Target: winged helix-turn-helix transcriptional regulator from the Terrabacteria group (possibly one domain of it): MRVSPDFHEAVELIGKRWTGAIVWALSERSHYFAELTHVVPGLSDRLLSRRLRELESEGVVERNVHAGTPPRVSYALTEKGRALRPAIRELRAWAQRWNGTHS
Starting antibody, heavy and light variable domains, each numbered sequentially along its own chain: VH: DVKLQESGGGLVQPGGSLKLSCAASGFTFSSYDMSWVRQTPEKRLEWVAYIDAEDGDTYYPDTVKGRFTISRDNAKNTLYLQMNSLKEDTAMYYCARDGYYGGQTLPFDVWGAGTTVTVSS VL: DIQMTQSPSSLSASLGGKVTITCKASQDVTILLAWYQHKPGKGPRLLIHYITELAPGIPSRFSGSGSGRDYSFSISNLEPEDIATYYCLQHWDDDTFGGGTKLEIK

Here is the predicted structure of the unmutated complex.
């Protein structure tokens, strides 16, 4: 059995810096754009925008524009994105067991 | 005081190469994302390169991709731009950083005074 | 690639007056829109980010507004030091500046 292109592409998406953390934060609830930079320490607006554009183009997240002054934009997982929750949960559990020496 | 100082500009022939430097002081250079932005003779501002402080990933617009290379030496507090295959690249070149205030990114919050590159035969 | 259409390209106003500059984006830029002031011989100066938020040390006579694709920048109570060229920037998908607006004070 060879590594399937679908699996490889999924790993390459989730394995990008901060992507797993963003998906995990959104699995808890929707977030406004600016909230995500506070929830994930070290995440700049530029990197956040790149990750969200990638996740949106993959159908994993959706954006919602909220009226106001100034207007606000929030992100939430799509049905496809919510389906990643079990995988992210298992990866987080694995990391805590084997790599979480300072948490 | 936060300061950025570009150098290395000059006159170069089409197809030639030039390497710009940007000396940084007054802040922890290794912690800040850095960019190069140019102002054309028509007074348009164009972003040309970006380097992430955390993972060192680089990004370029299509106009310079494959010809320009941004790099940094954190031990020397210096940002670089290697420019190859020069053509429609005459401009004032600025280095710029992304700042932080109140947990928010401040895009291009500090700029240098610029260095001029002229591509002429 | 996001295009930023800035207008006007130049304008003239009286001291103490108010001016407004606009930028139209080719697509929604979320909240990642900023405004800069550029004077000859210096690098640009960040005035506003997140559409409306003043950068540290910027006086409140500078203001920004807008949503979706349409953004505005205003300077009230014009002072002589406001003579400069002003640029918008979107930084949602890479970085794209508007074409600039040269402000003169008569």

Structures and outcomes alike were computed: the verdicts below rest on predicted interface quality, not on measured affinity.

## Trial 1: light chain, threonine 30 to aspartate

For the change of light-chain threonine 30 to aspartate in the starting antibody, the first parent sequence, the predicted outcome was a large gain of affinity. The residue sat in CDR-L1. Thr30 had packed against target Phe33 and Val73 and hydrogen-bonded to target Arg63. Asp30 kept the packing, added contact with target Tyr75, and exchanged the hydrogen bond to Arg63 for one to Tyr75. Light-chain Trp92 also gained contacts with target Arg63 and Tyr75. A plausible reason is that a small acidic side chain suited a polar, positively charged patch beside Arg63. The mutant became the new parent sequence.

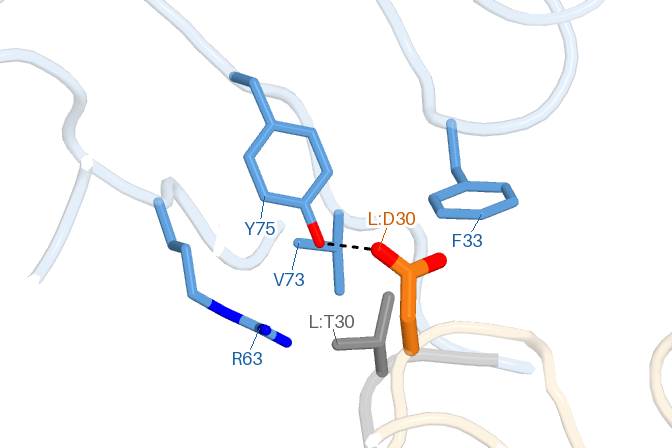
Close-up of light-chain threonine 30 (gray) to aspartate (orange), with target Phe33, Arg63, Val73 and Tyr75 in blue. Here and below, any dashes link polar atoms that lie close in one sampled model; some don't hold up in repeat predictions, and the text doesn't count them.

## Trial 2: light chain, aspartate 30 to tyrosine

The change of light-chain aspartate 30 to tyrosine, applied to the new parent sequence, was predicted to yield a looser binder of the target. Asp30 had packed against target Phe33, Val73 and Tyr75 and hydrogen-bonded to Tyr75. Tyr30 instead hydrogen-bonded to target Arg63 and packed against Arg63, Val65 and Val73. Around it, light-chain Asp28 lost its salt bridge with Arg63, and Trp92 lost its contacts with Arg63 and Tyr75. New contacts appeared elsewhere: heavy-chain Asp33 hydrogen-bonded to target Ser44, heavy-chain Asp52 touched Leu47, and light-chain Ile51 touched Pro71. The larger, uncharged tyrosine probably gave up the favorable charge of aspartate and disturbed its neighbors. Asp30 was retained.

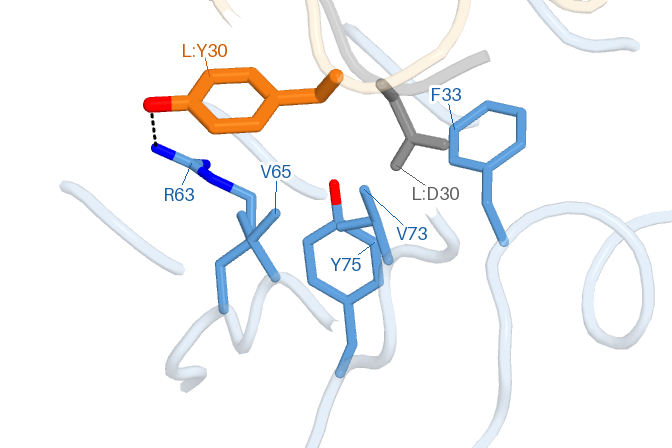
Close-up of light-chain aspartate 30 to tyrosine, with target Phe33, Arg63, Val65, Val73 and Tyr75.

## Trial 3: heavy chain, glutamate 54 to glutamine

The change of heavy-chain glutamate 54 to glutamine likely made the binder neither tighter nor looser than the parent sequence, according to the prediction. In CDR-H2, Glu54 had packed against target Arg17 and formed a salt bridge with it. Gln54 lost that charge pairing but hydrogen-bonded to target Arg17 and Trp18, and its side chain also bonded to the backbone of Gly42. Light-chain Thr52 gained contact with target Pro70. The new hydrogen bonds may have offset the lost charge. The parent sequence kept Glu54.

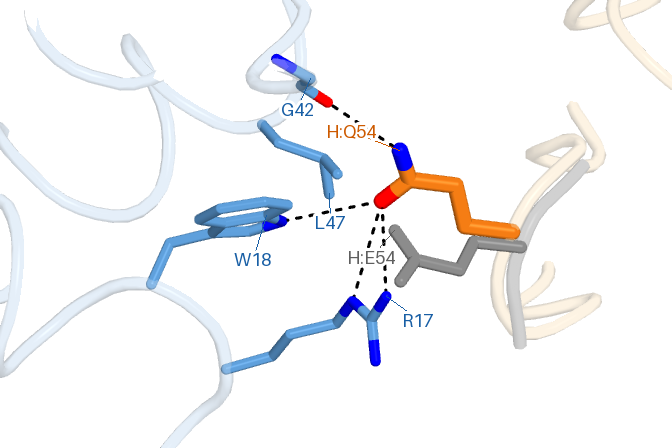
Close-up of heavy-chain glutamate 54 to glutamine, with target Arg17, Trp18, Gly42 and Leu47.

## Trial 4: heavy chain, tyrosine 50 to lysine

When the change of heavy-chain tyrosine 50 to lysine was modeled, the complex with the target was predicted to be destabilized. Tyr50, in CDR-H2, had packed its aromatic side chain against target Arg46. Lys50 still touched Arg46, but now placed a like charge close to it. The damage extended into CDR-H3, where Asp98 lost both its packing and its salt bridge with Arg46, and Phe108 lost its packing on the same arginine. Repulsion between the two positive side chains is the likely cause. The parent sequence was unchanged.

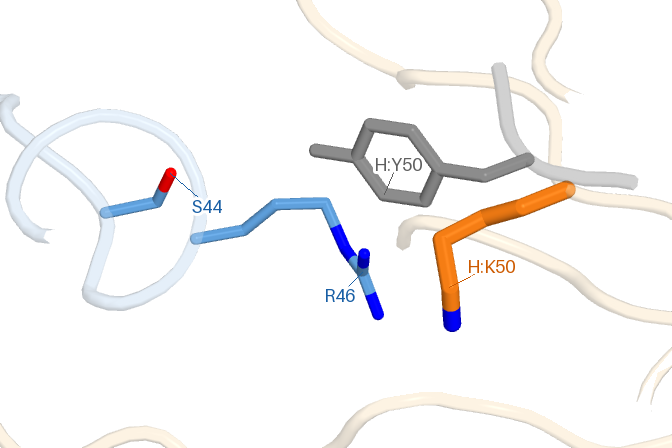
Close-up of heavy-chain tyrosine 50 to lysine, with target Ser44 and Arg46.

## Trial 5: heavy chain, aspartate 52 to tryptophan

For the change of heavy-chain aspartate 52 to tryptophan, the predicted outcome was a loss of affinity. In the parent model this CDR-H2 aspartate made only slight contact with target Leu47. Trp52 reached further, packing against both Leu47 and Arg17. The added contact did not translate into a predicted benefit, perhaps because the change removed a negative charge from the neighborhood of Arg17. Asp52 stayed in the parent sequence.

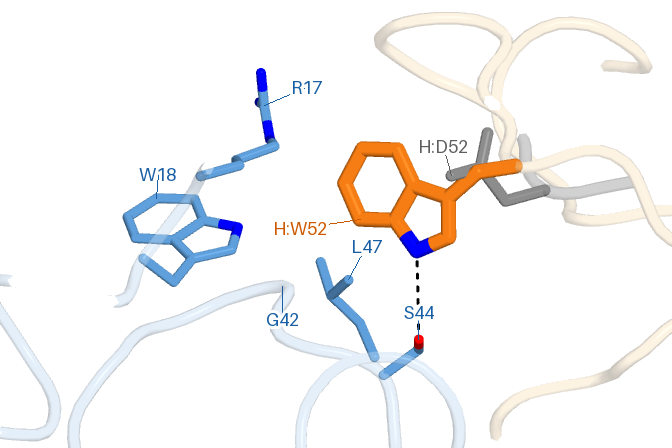
Close-up of heavy-chain aspartate 52 to tryptophan, with target Arg17, Trp18, Gly42, Ser44 and Leu47.

## Trial 6: heavy chain, aspartate 57 to serine

The change of heavy-chain aspartate 57 to serine, applied to the parent sequence, was predicted to yield a looser binder of the target. Neither Asp57 nor Ser57, toward the end of CDR-H2, held a steady contact with the target, and no other contact was seen to shift. The contacts therefore do not explain the result. Loss of a negative charge facing an arginine-rich surface is one possibility, but only a tentative one. Asp57 was retained.

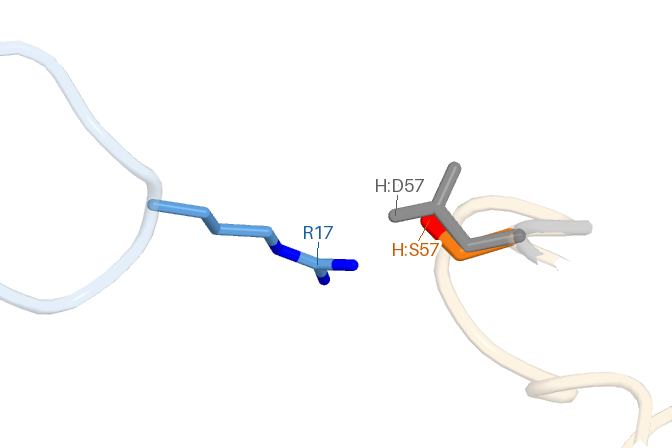
Close-up of heavy-chain aspartate 57 to serine, with target Arg17.

## Trial 7: light chain, aspartate 93 to serine

The change of light-chain aspartate 93 to serine likely made the binder neither tighter nor looser than the parent sequence, as far as the prediction could tell. In CDR-L3, Asp93 had packed against target Arg53 and formed a salt bridge with it. Ser93 kept the packing but could not keep the salt bridge. Light-chain Trp92 also lost contact with target Arg63, and light-chain Asp94 lost its salt bridge with target Arg50. That these losses carried no predicted penalty suggests that a small polar residue was adequate here. The parent sequence kept Asp93.

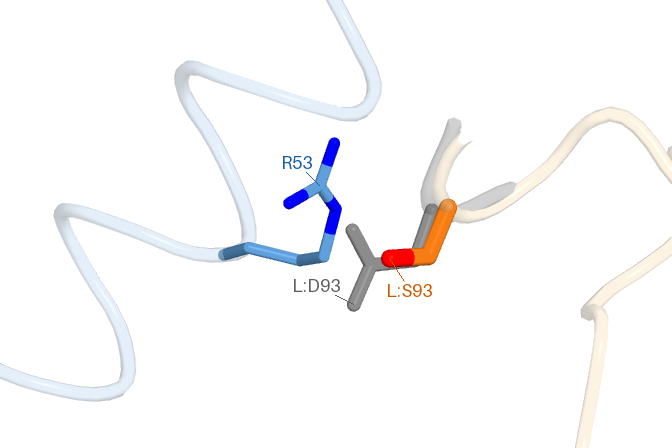
Close-up of light-chain aspartate 93 to serine, with target Arg53.

## Trial 8: light chain, tryptophan 92 to phenylalanine

When the change of light-chain tryptophan 92 to phenylalanine was modeled, the complex with the target was predicted to be destabilized. Trp92, in CDR-L3, had packed broadly against target Phe33, Ser49, Leu52, Arg53, Arg63 and Tyr75, while its backbone hydrogen-bonded to Ser49 and Arg53. Phe92 preserved the backbone bonds and the packing on Ser49 and Arg53, but lost contact with Phe33, Leu52, Arg63 and Tyr75. The smaller aromatic ring probably could not cover the same surface. Trp92 was retained.

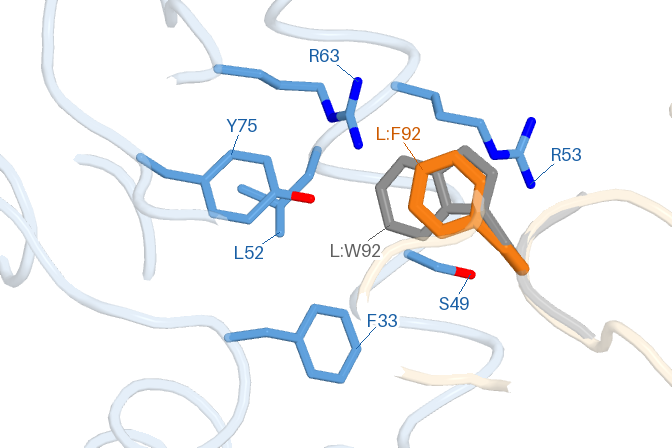
Close-up of light-chain tryptophan 92 to phenylalanine, with target Phe33, Ser49, Leu52, Arg53, Arg63 and Tyr75.

## Trial 9: heavy chain, aspartate 52 to tyrosine

For the change of heavy-chain aspartate 52 to tyrosine, the predicted outcome was a loss of affinity. This was the CDR-H2 position already tested with tryptophan. Asp52 had made only slight contact with target Leu47, whereas Tyr52 packed firmly against it. As with tryptophan, more aromatic contact accompanied a poorer prediction, which is consistent with a cost for removing the negative charge near target Arg17. The parent sequence was unchanged.

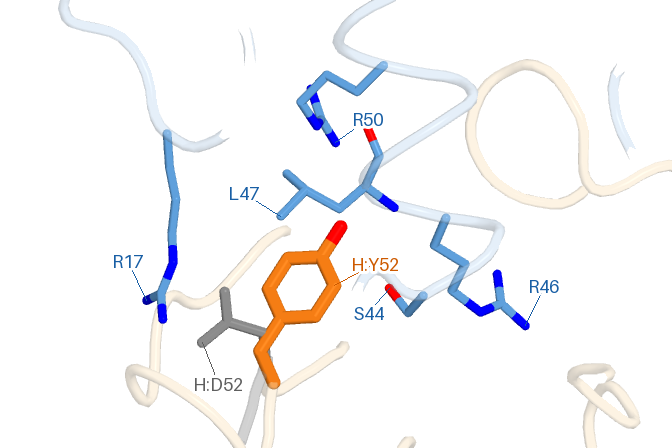
Close-up of heavy-chain aspartate 52 to tyrosine, with target Arg17, Ser44, Arg46, Leu47 and Arg50.

## Trial 10: heavy chain, aspartate 55 to arginine

The change of heavy-chain aspartate 55 to arginine, applied to the parent sequence, was predicted to yield a much looser binder of the target. In CDR-H2, Asp55 had packed against target Arg17 and formed a salt bridge with it. The mutant gave no reliable placement on the target, so no contacts could be assigned to Arg55. The change reversed the charge opposite Arg17, and repulsion between the two arginines is the likely reason. Asp55 was retained.

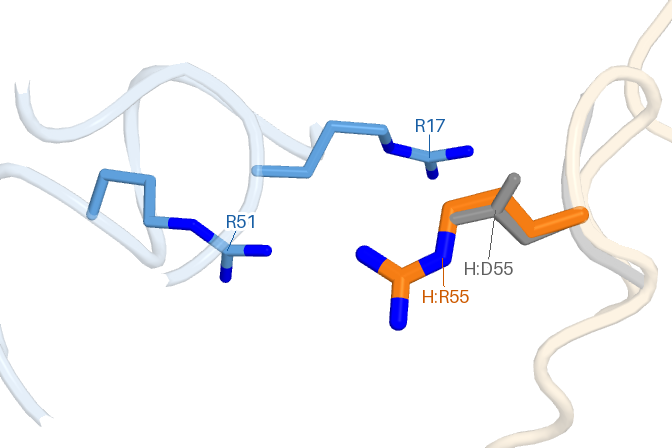
Close-up of heavy-chain aspartate 55 to arginine, with the mutant laid onto the parent's pose and target Arg17 and Arg51 shown.

## Trial 11: light chain, histidine 91 to tyrosine

The change of light-chain histidine 91 to tyrosine likely made a tighter binder than the parent sequence, by prediction. His91, in CDR-L3, had only grazed target Asp45, Arg46 and Ser49, and Tyr91 did little more than graze Asp45 and Arg46. Elsewhere, the backbone of heavy-chain Thr105 gained a hydrogen bond to target Asp45, while light-chain Asp28 and Asp94 lost their salt bridges with target Arg63 and Arg50. These mixed contacts do not clearly explain the gain. The mutant, carrying both Asp30 and Tyr91 in the light chain, became the new parent sequence.

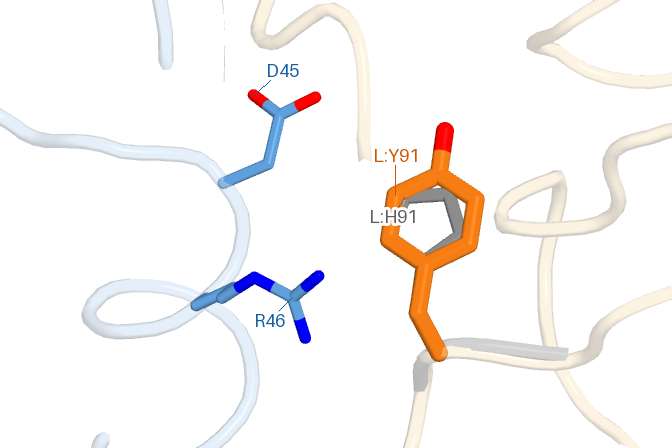
Close-up of light-chain histidine 91 to tyrosine, with target Asp45 and Arg46.

## Trial 12: heavy chain, aspartate 52 to asparagine

When the change of heavy-chain aspartate 52 to asparagine was modeled in the new parent sequence, the complex with the target was predicted to be destabilized. In this parent, Asp52 formed a salt bridge with target Arg17. Asn52 lost it and made only a slight contact with target Ser44. Heavy-chain Thr105 exchanged its backbone hydrogen bond to target Asp45 for one from its side chain, and light-chain Asp94 regained a salt bridge with target Arg50. Asparagine is close to aspartate in size but uncharged, so the lost charge is the likeliest reason. Asp52 was retained.

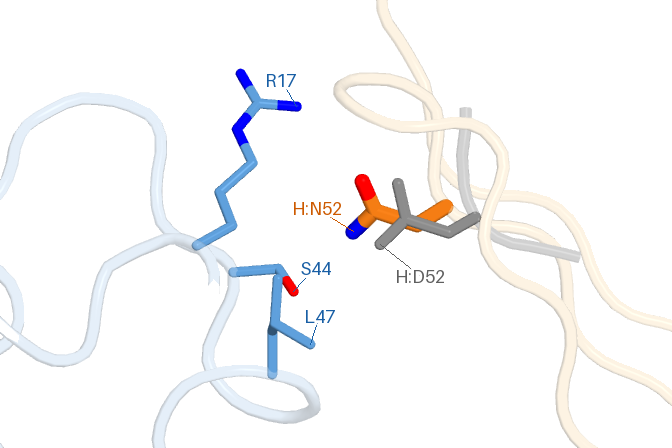
Close-up of heavy-chain aspartate 52 to asparagine, with target Arg17, Ser44 and Leu47.

## Trial 13: heavy chain, aspartate 55 to arginine

For the change of heavy-chain aspartate 55 to arginine, now tested alongside light-chain Tyr91, the predicted outcome was a large loss of affinity. Asp55 again packed against target Arg17 and formed a salt bridge with it in the parent model. Again the mutant did not settle into a trustworthy arrangement on the target, leaving its contacts unknown. The same inference applied: a positive side chain was poorly suited to a site facing Arg17. The parent sequence kept Asp55.

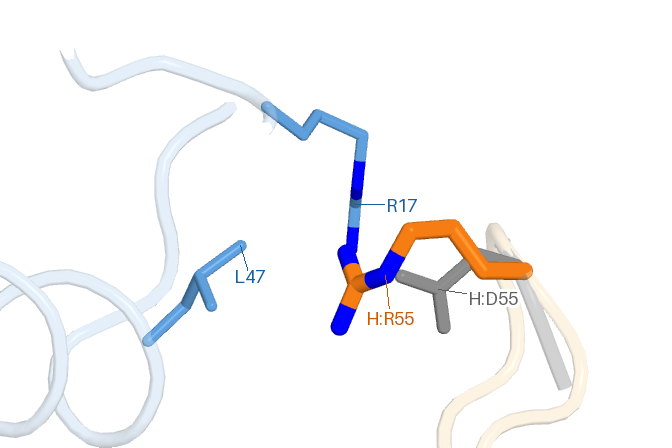
Close-up of heavy-chain aspartate 55 to arginine, with the mutant laid onto the parent's pose and target Arg17 and Leu47 shown.

## Trial 14: light chain, aspartate 95 to tryptophan

The change of light-chain aspartate 95 to tryptophan, applied to the parent sequence, was predicted to yield a looser binder of the target. Asp95, in CDR-L3, had formed a salt bridge with target Arg46. Trp95 packed against that arginine instead. Light-chain Asp28 gained a salt bridge with target Arg63, but heavy-chain Asp98 and Phe108 lost their packing on Arg46, and the backbone of Thr105 lost its hydrogen bond to target Asp45. The bulky, neutral tryptophan probably failed to replace the charge pairing and crowded the residues sharing Arg46. Asp95 was retained.

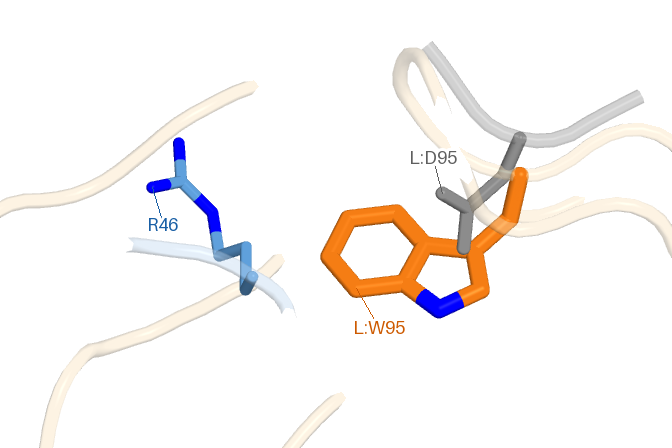
Close-up of light-chain aspartate 95 to tryptophan, with target Arg46.

## Trial 15: heavy chain, aspartate 98 to glutamine

The change of heavy-chain aspartate 98 to glutamine likely made a much looser binder than the parent sequence, by prediction. Asp98, in CDR-H3, had packed against target Arg46 and formed a salt bridge with it. Gln98 held no steady contact with the target. Heavy-chain Phe108 lost its packing on Arg46, the backbone of Thr105 lost its hydrogen bond to target Asp45, and light-chain Asp30 lost contact with Val73, although light-chain Asp28 gained a salt bridge with Arg63. Loss of the negative charge facing Arg46 is the probable reason. Asp98 was retained.

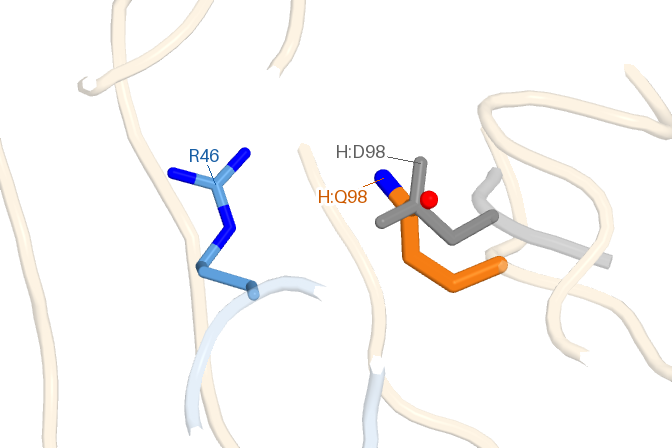
Close-up of heavy-chain aspartate 98 to glutamine, with target Arg46.

## The resulting antibody

The best design was the parent sequence carrying light-chain Asp30 and Tyr91, predicted to bind far more tightly than the starting antibody.

Final antibody, heavy and light variable domains: VH: DVKLQESGGGLVQPGGSLKLSCAASGFTFSSYDMSWVRQTPEKRLEWVAYIDAEDGDTYYPDTVKGRFTISRDNAKNTLYLQMNSLKEDTAMYYCARDGYYGGQTLPFDVWGAGTTVTVSS VL: DIQMTQSPSSLSASLGGKVTITCKASQDVDILLAWYQHKPGKGPRLLIHYITELAPGIPSRFSGSGSGRDYSFSISNLEPEDIATYYCLQYWDDDTFGGGTKLEIK

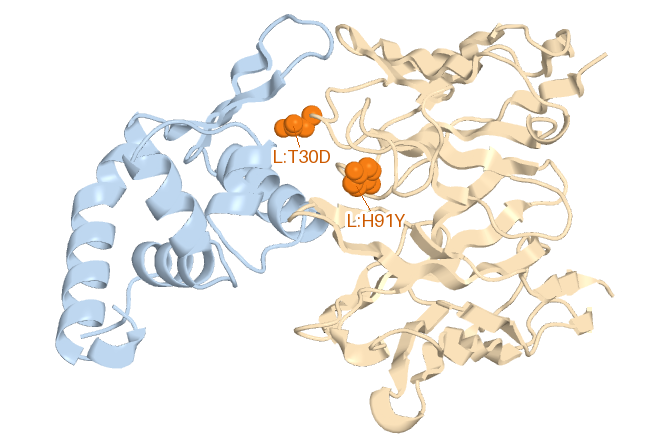
The whole final complex, with the target in pale blue, the binder in pale orange, and the side chains that differ from the starting antibody as orange spheres.

## What this target favored

The predictions favored a binder that met the target's arginines with well-placed acids. At heavy-chain position 98, facing Arg46, aspartate was strongly preferred to glutamine. At position 55, facing Arg17, aspartate was strongly preferred to arginine; no neutral residue was tried there. Aspartate was also preferred at heavy-chain 52, where tryptophan, tyrosine and asparagine all fared worse, and at light-chain 95, where tryptophan did. Not every acid mattered equally: glutamine at heavy-chain 54 and serine at light-chain 93 were predicted to be equivalent to the acids they replaced.

Aromatic residues were favored at particular places. Light-chain 92 called for the full breadth of tryptophan, and heavy-chain 50 favored tyrosine over lysine beside Arg46. Light-chain 30 favored aspartate over both threonine and tyrosine. Tyrosine at light-chain 91 and aspartate at heavy-chain 57 were also preferred, though their contacts did not show why.

The predictions therefore advised against placing positive charge opposite Arg17 or Arg46, and against trading a well-placed acid for aromatic bulk merely to gain contact.